Editing an antibody against a DUF7343 protein

The target, a DUF7343 domain-containing protein from Thermoprotei: MQRLFLNFVAKGKGEIILEEAPLLDDKDKQILEVIRKFGGEVAQTIVVKYTGLPKSTISRKIRKLEKMGYIKVIRKGRINILKIVKEEE

The starting antibody, with heavy and light variable domains: VH: EVQLVESGGGLVQPGGSLRLSCAASGFTFSISDMHWVRQAPGKGLEWVAGIPGRFDKTYYADSVKGRFTISADTSKNTAYLQMNSLRAEDTAVYYCARDDFREPGVIAYWGQGTLVTVSS VL: DIQMTQSPSSLSASVGDRVTITCRASQDVDALLAWYQQKPGKAPKLLISWADNLQSGVPSRFSGSGSGTDFTLTISSLQPEDFATYYCQQYYTFVETFGQGTKVEIK

The site is mostly helical, mixing the target's hydrophobic F38, I46 and Y50 with its positively charged K37, K49 and K55. Target A43 and I79 contribute from strands. Antibody residues are labelled heavy or light and numbered sequentially along each chain. All structures and binding effects here are a model's plausible guesses, not measurements.

What comes of P to Y at heavy position 104 with L to Q at light position 32? Predicted binding is reduced. Heavy P104 originally rests against target F38, I46 and Y50, and light L32 against target T45 and I46. The variant cannot be placed reliably, but added bulk or polarity may disturb this hydrophobic patch.

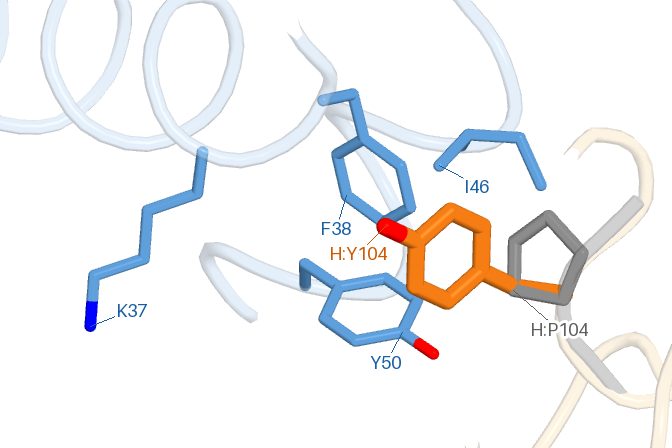
P to Y at heavy position 104, overlaid on the earlier pose, with the old side chain gray, the new orange, and target K37, F38, I46 and Y50 blue. Here and below, any dashes link polar atoms that lie close in one sampled model; the description keeps to bonds found in a majority of the models.

How about R to M at heavy position 54 and D to Q at light position 30? This step reduces predicted binding and leaves the pose uncertain. At stake are heavy R54's backbone-mediated hydrogen bonding with target K37 and light D30's hydrogen bond to target T45.

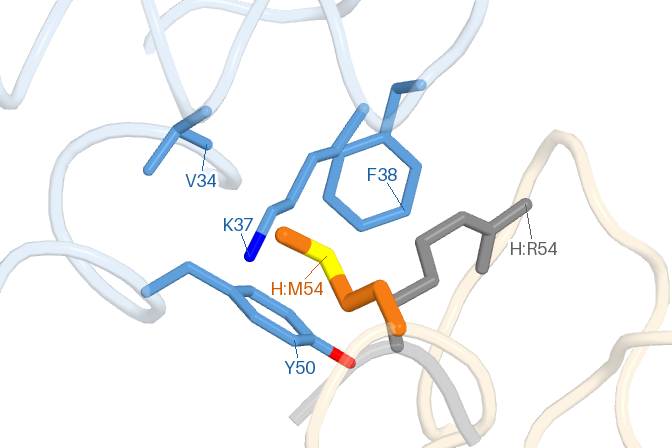
R to M at heavy position 54, with target V34, K37, F38 and Y50.

What about P to L at heavy position 104 plus A to V at light position 51? Predicted binding is again reduced, with no dependable pose. Light A51 only grazes target R78. Leucine keeps heavy 104 hydrophobic, so proline's shape may matter, though either edit could be responsible.

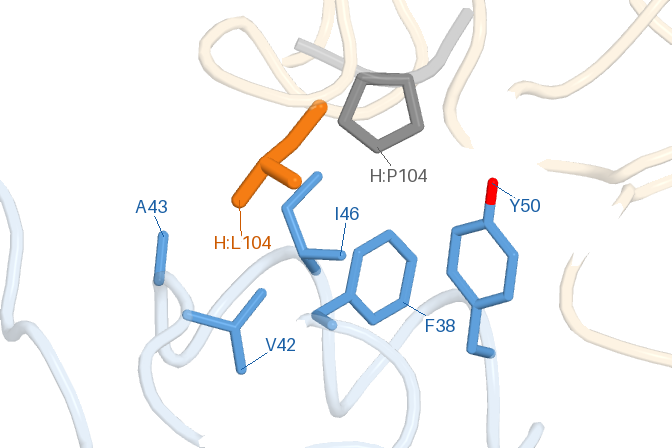
P to L at heavy position 104, with target F38, I46 and Y50.

What follows D to F at heavy position 33 and E to Y at light position 96? Predicted binding is reduced. Phenylalanine cannot reproduce heavy D33's hydrogen bond to target Y50, and replacing light E96 removes a negative charge near target K49. Where the new rings sit is unclear.

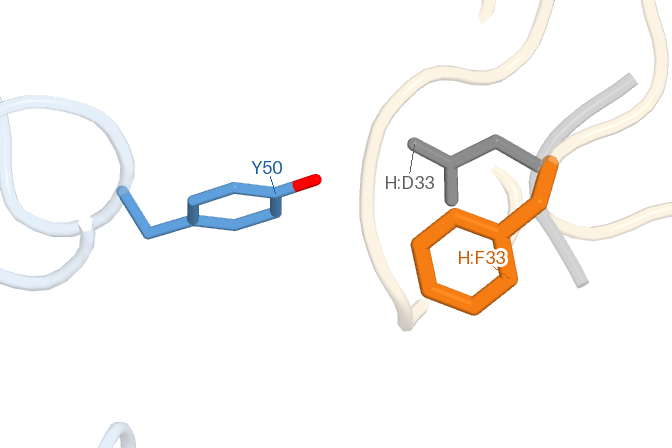
D to F at heavy position 33, overlaid on the earlier pose, with target Y50.

How does P to N at heavy position 104 fare with D to S at light position 30? Predicted binding is essentially unchanged. Heavy N104 still touches target I46 and hydrogen-bonds to the backbone of target A43. That may offset losses: light S30 merely brushes target T45, and heavy R54 loses its hydrogen bonding with target K37.

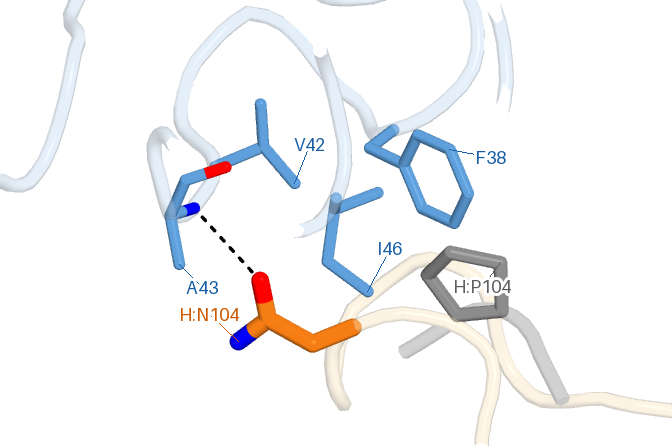
P to N at heavy position 104, the old binder overlaid on the new pose, with target F38, A43 and I46.

And D to F at light position 30 with D to E at light position 52? The pair reduces predicted binding, and no trustworthy pose emerges. Phenylalanine gives up the side chain's ability to hydrogen-bond with target T45, while the longer glutamate might strain light D52's salt bridge to target R78.

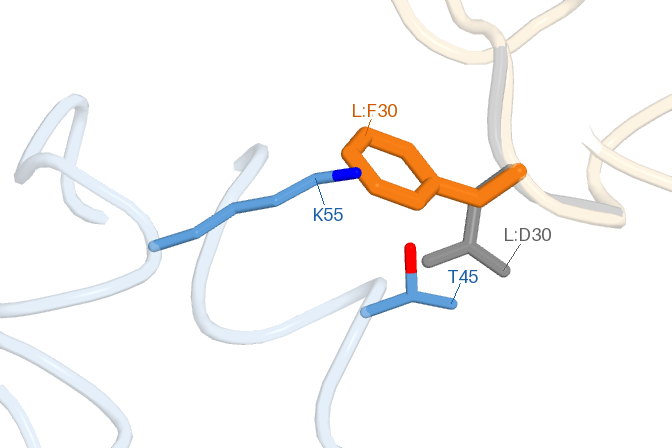
D to F at light position 30, overlaid on the earlier pose, with target T45 and K55.

What happens with G to Y at heavy position 105 and L to S at light position 32? Predicted binding is reduced, so the start remains the working design. The pose is doubtful, but tyrosine may crowd target K49, and serine probably covers target T45 and I46 less well than leucine.

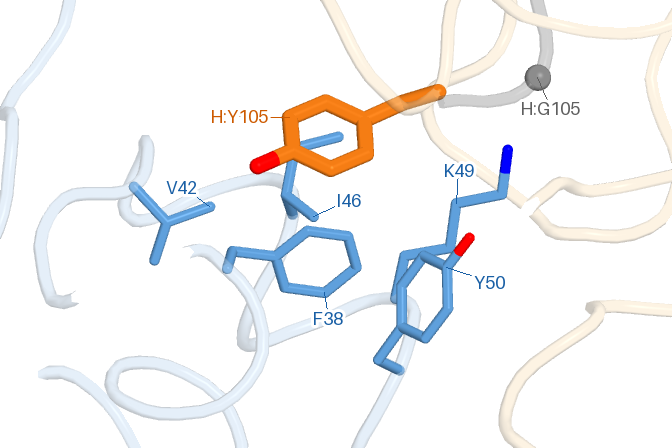
G to Y at heavy position 105, with target I46, K49 and Y50.

What about G to A at heavy position 105 and Y to V at light position 91? Predicted binding is improved, and both edits enter the working design. Heavy A105 lightly touches target I46 as well as K49, and light V91 keeps the backbone hydrogen bond to that lysine. Elsewhere, light E96 gains a salt bridge to target K49 and heavy F55 reaches target F38, though heavy P104 leaves target Y50. The benefit may come from this resettling.

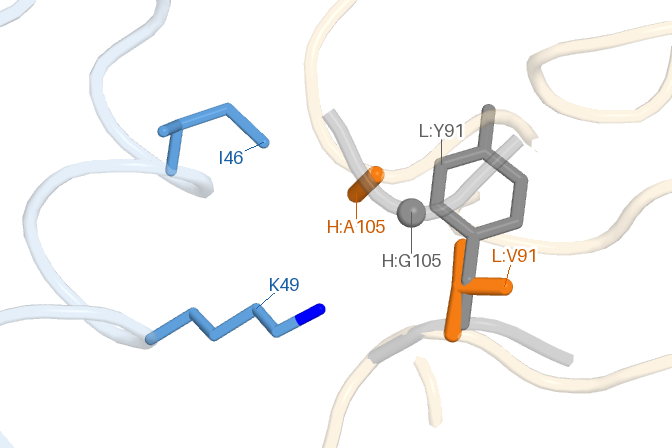
G to A at heavy position 105 and Y to V at light position 91, with target I46 and K49.

How do R to L at heavy position 54 and F to G at heavy position 55 fare? Predicted binding is about unchanged, and neither is kept. Hydrogen bonding to target K37 disappears, along with heavy F55's contacts and light D28's salt bridge to target K55. Heavy L54 lies against target K37, F38 and Y50, perhaps compensating.

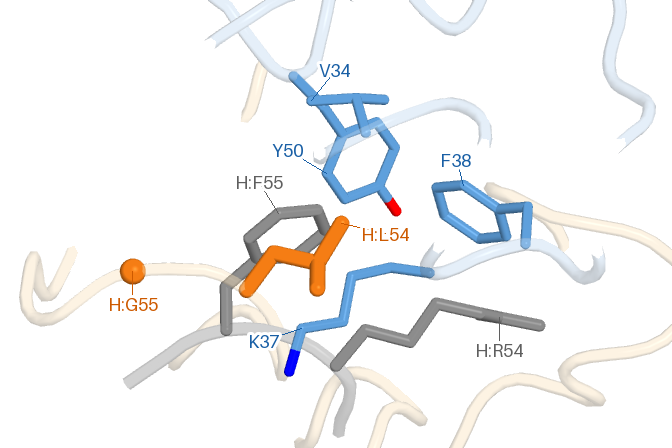
R to L at heavy position 54 and F to G at heavy position 55, with target V34, K37, F38 and Y50.

What comes of F to G at heavy position 101 with V to Y at light position 91? This leaves predicted binding roughly unchanged, and the working design stands. Neither residue at heavy 101 holds a lasting target contact, and light 91 bonds to target K49 through its backbone either way.

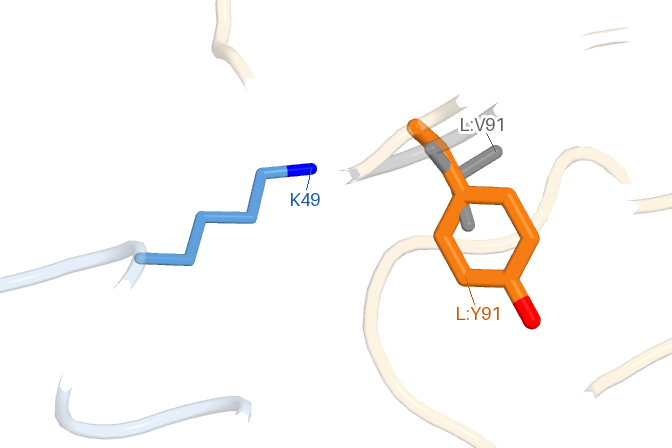
V to Y at light position 91, with target K49.

And D to K at light position 28 with E to D at light position 96? Predicted binding is reduced. Light D96 preserves the salt bridge to target K49, but light K28 loses the one to target K55. Reversing that charge is the likelier cause, despite new contacts from light Y92 and T93.

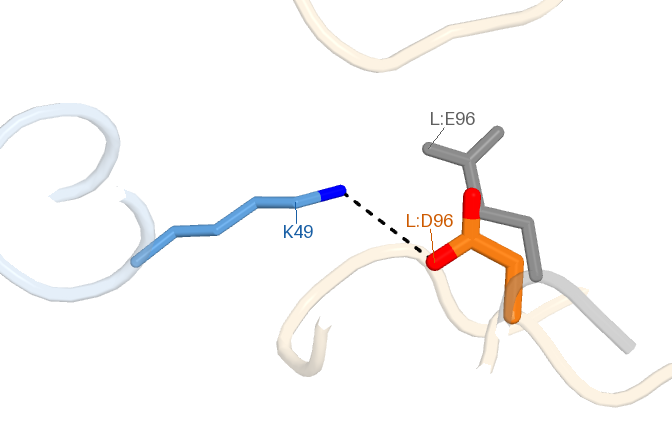
E to D at light position 96, with target K49.

What follows D to R at heavy position 33 and R to Y at heavy position 54? Predicted binding is sharply reduced. The original residues hydrogen-bond with target Y50 and K37, respectively. No reliable pose shows their replacements, though an arginine in place of an acid may suit this lysine-rich surface poorly.

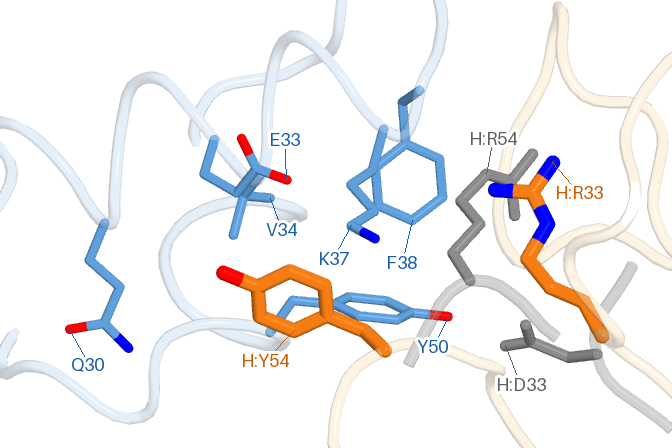
D to R at heavy position 33 and R to Y at heavy position 54, with target K37, F38 and Y50.

How about D to T at heavy position 99 and F to L at light position 94? Predicted binding is greatly improved, and both are carried forward. Heavy 99 has no stable target contact before or after, while light L94 retains contact with target K49 and Y50. Heavy P52 now meets target Y50, light Y92 meets target V48, and light T93's backbone bonds to target K49. The smaller leucine may allow closer seating, or the threonine may act indirectly.

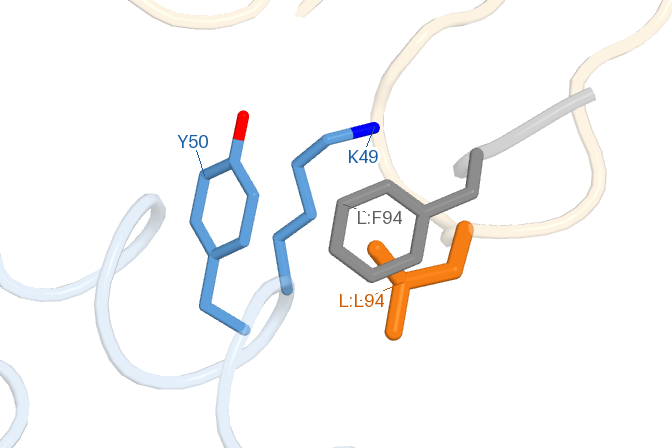
F to L at light position 94, with target K49 and Y50.

What does E to Y at heavy position 103 do alongside V to Y at light position 91? Together they reduce predicted binding. Heavy 103 stays without a steady partner, light 91 keeps its backbone bond, and heavy A105 gains contact with target Y50. These contacts do not explain the decline.

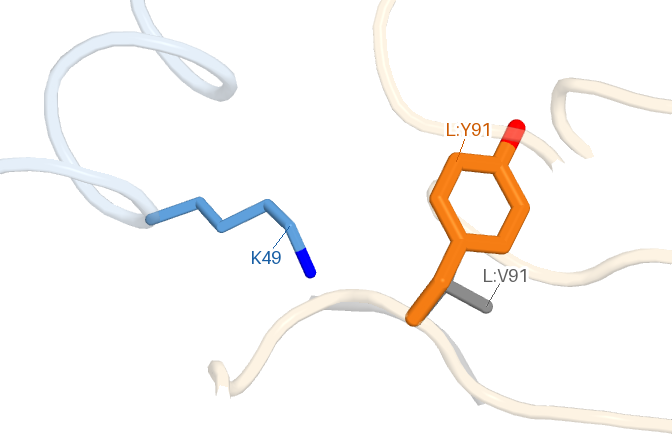
V to Y at light position 91, with target K49.

And G to L at heavy position 53 with E to Y at heavy position 103? Predicted binding is improved, and the working design takes both. Neither position consistently touches the target before or after, and light W50 loses contact with target T45, so the gain has no evident explanation at the interface.

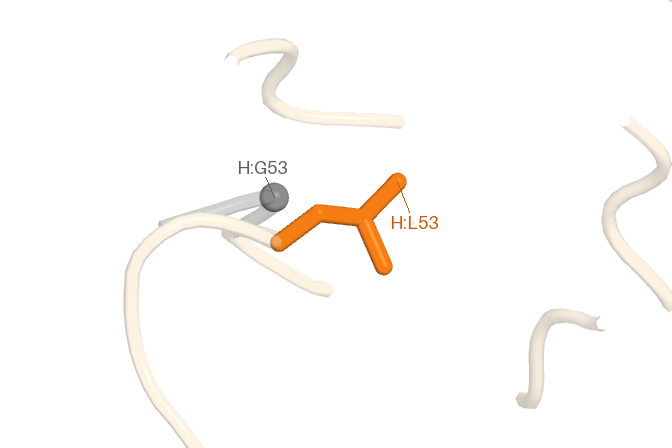
G to L at heavy position 53, with no target residue close enough to draw.

What happens with A to T at heavy position 105 and L to F at light position 94? Predicted binding is greatly reduced. Heavy 105 shifts from target K49 to I46, which loses its contacts with heavy P104 and light L32. Light F94 keeps leucine's partners, but light Y92 leaves target V48. The larger side chains may be displacing their neighbours.

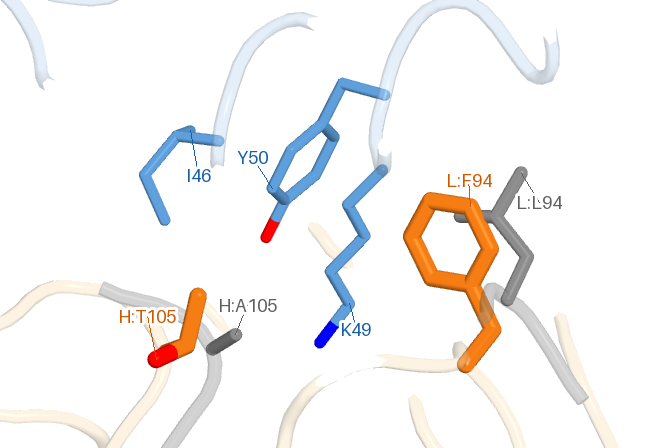
A to T at heavy position 105 and L to F at light position 94, with target I46, K49 and Y50.

How do R to V at heavy position 54 and F to L at heavy position 55 fare? They strongly reduce predicted binding. Heavy V54 touches target K37, F38 and Y50 without arginine's hydrogen bonding, and heavy L55 keeps only target Y50. Similar losses are tolerated in the earlier leucine and glycine pairing, so side-chain shape or the intervening edits may matter.

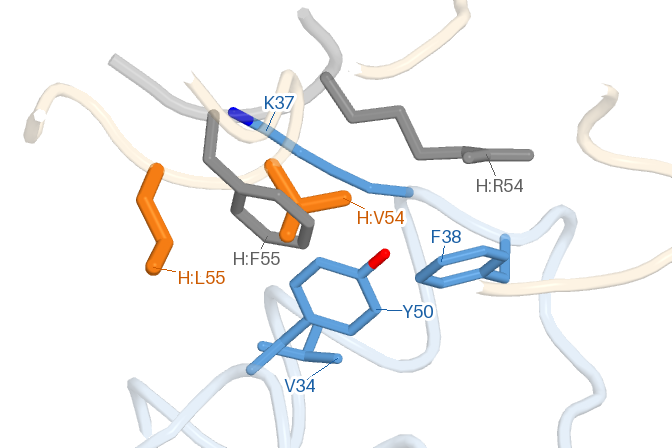
R to V at heavy position 54 and F to L at heavy position 55, with target V34, K37, F38 and Y50.

What about A to W at heavy position 105 and D to H at light position 30? Predicted binding is much reduced, with no credible pose. Tryptophan may not fit where alanine meets target K49. Histidine also lacks the negative charge of light D30, which by now pairs with target K55 besides bonding to target T45.

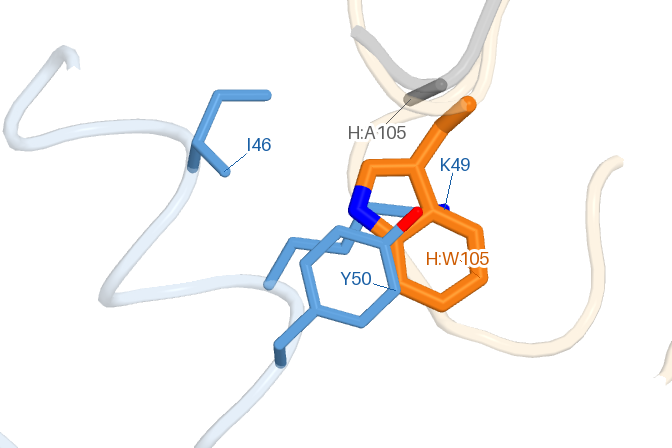
A to W at heavy position 105, overlaid on the earlier pose, with target I46, K49 and Y50.

The best design overall carries heavy L53, T99, Y103 and A105 with light V91 and L94, and its predicted binding is greatly improved over the start: VH: EVQLVESGGGLVQPGGSLRLSCAASGFTFSISDMHWVRQAPGKGLEWVAGIPLRFDKTYYADSVKGRFTISADTSKNTAYLQMNSLRAEDTAVYYCARTDFRYPAVIAYWGQGTLVTVSS VL: DIQMTQSPSSLSASVGDRVTITCRASQDVDALLAWYQQKPGKAPKLLISWADNLQSGVPSRFSGSGSGTDFTLTISSLQPEDFATYYCQQVYTLVETFGQGTKVEIK

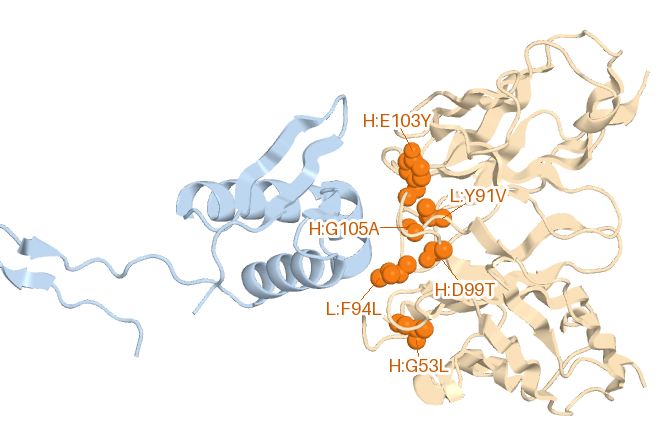
The final complex, target pale blue and antibody pale orange, with side chains that differ from the start as orange spheres.

So what does this target want? The predictions favor acids facing its lysines: light D28 and D30 at target K55, and light E96 at target K49, which also bonds to the backbone of light V91 and T93. Heavy D33 and R54 supply hydrogen bonds to target Y50 and K37. Hydrophobic cover comes from heavy F55 and P104 around target F38, light L32 and W50 around target I46, and heavy P52 and light L94 at target Y50.

They also favor modest size near target K49, with alanine at heavy 105 and leucine at light 94. They argue against bulk at heavy 104 or 105, polar replacements for light L32, and swapping interface acids for aromatic or positive residues. Because the edits come in pairs, each single-position preference remains an inference.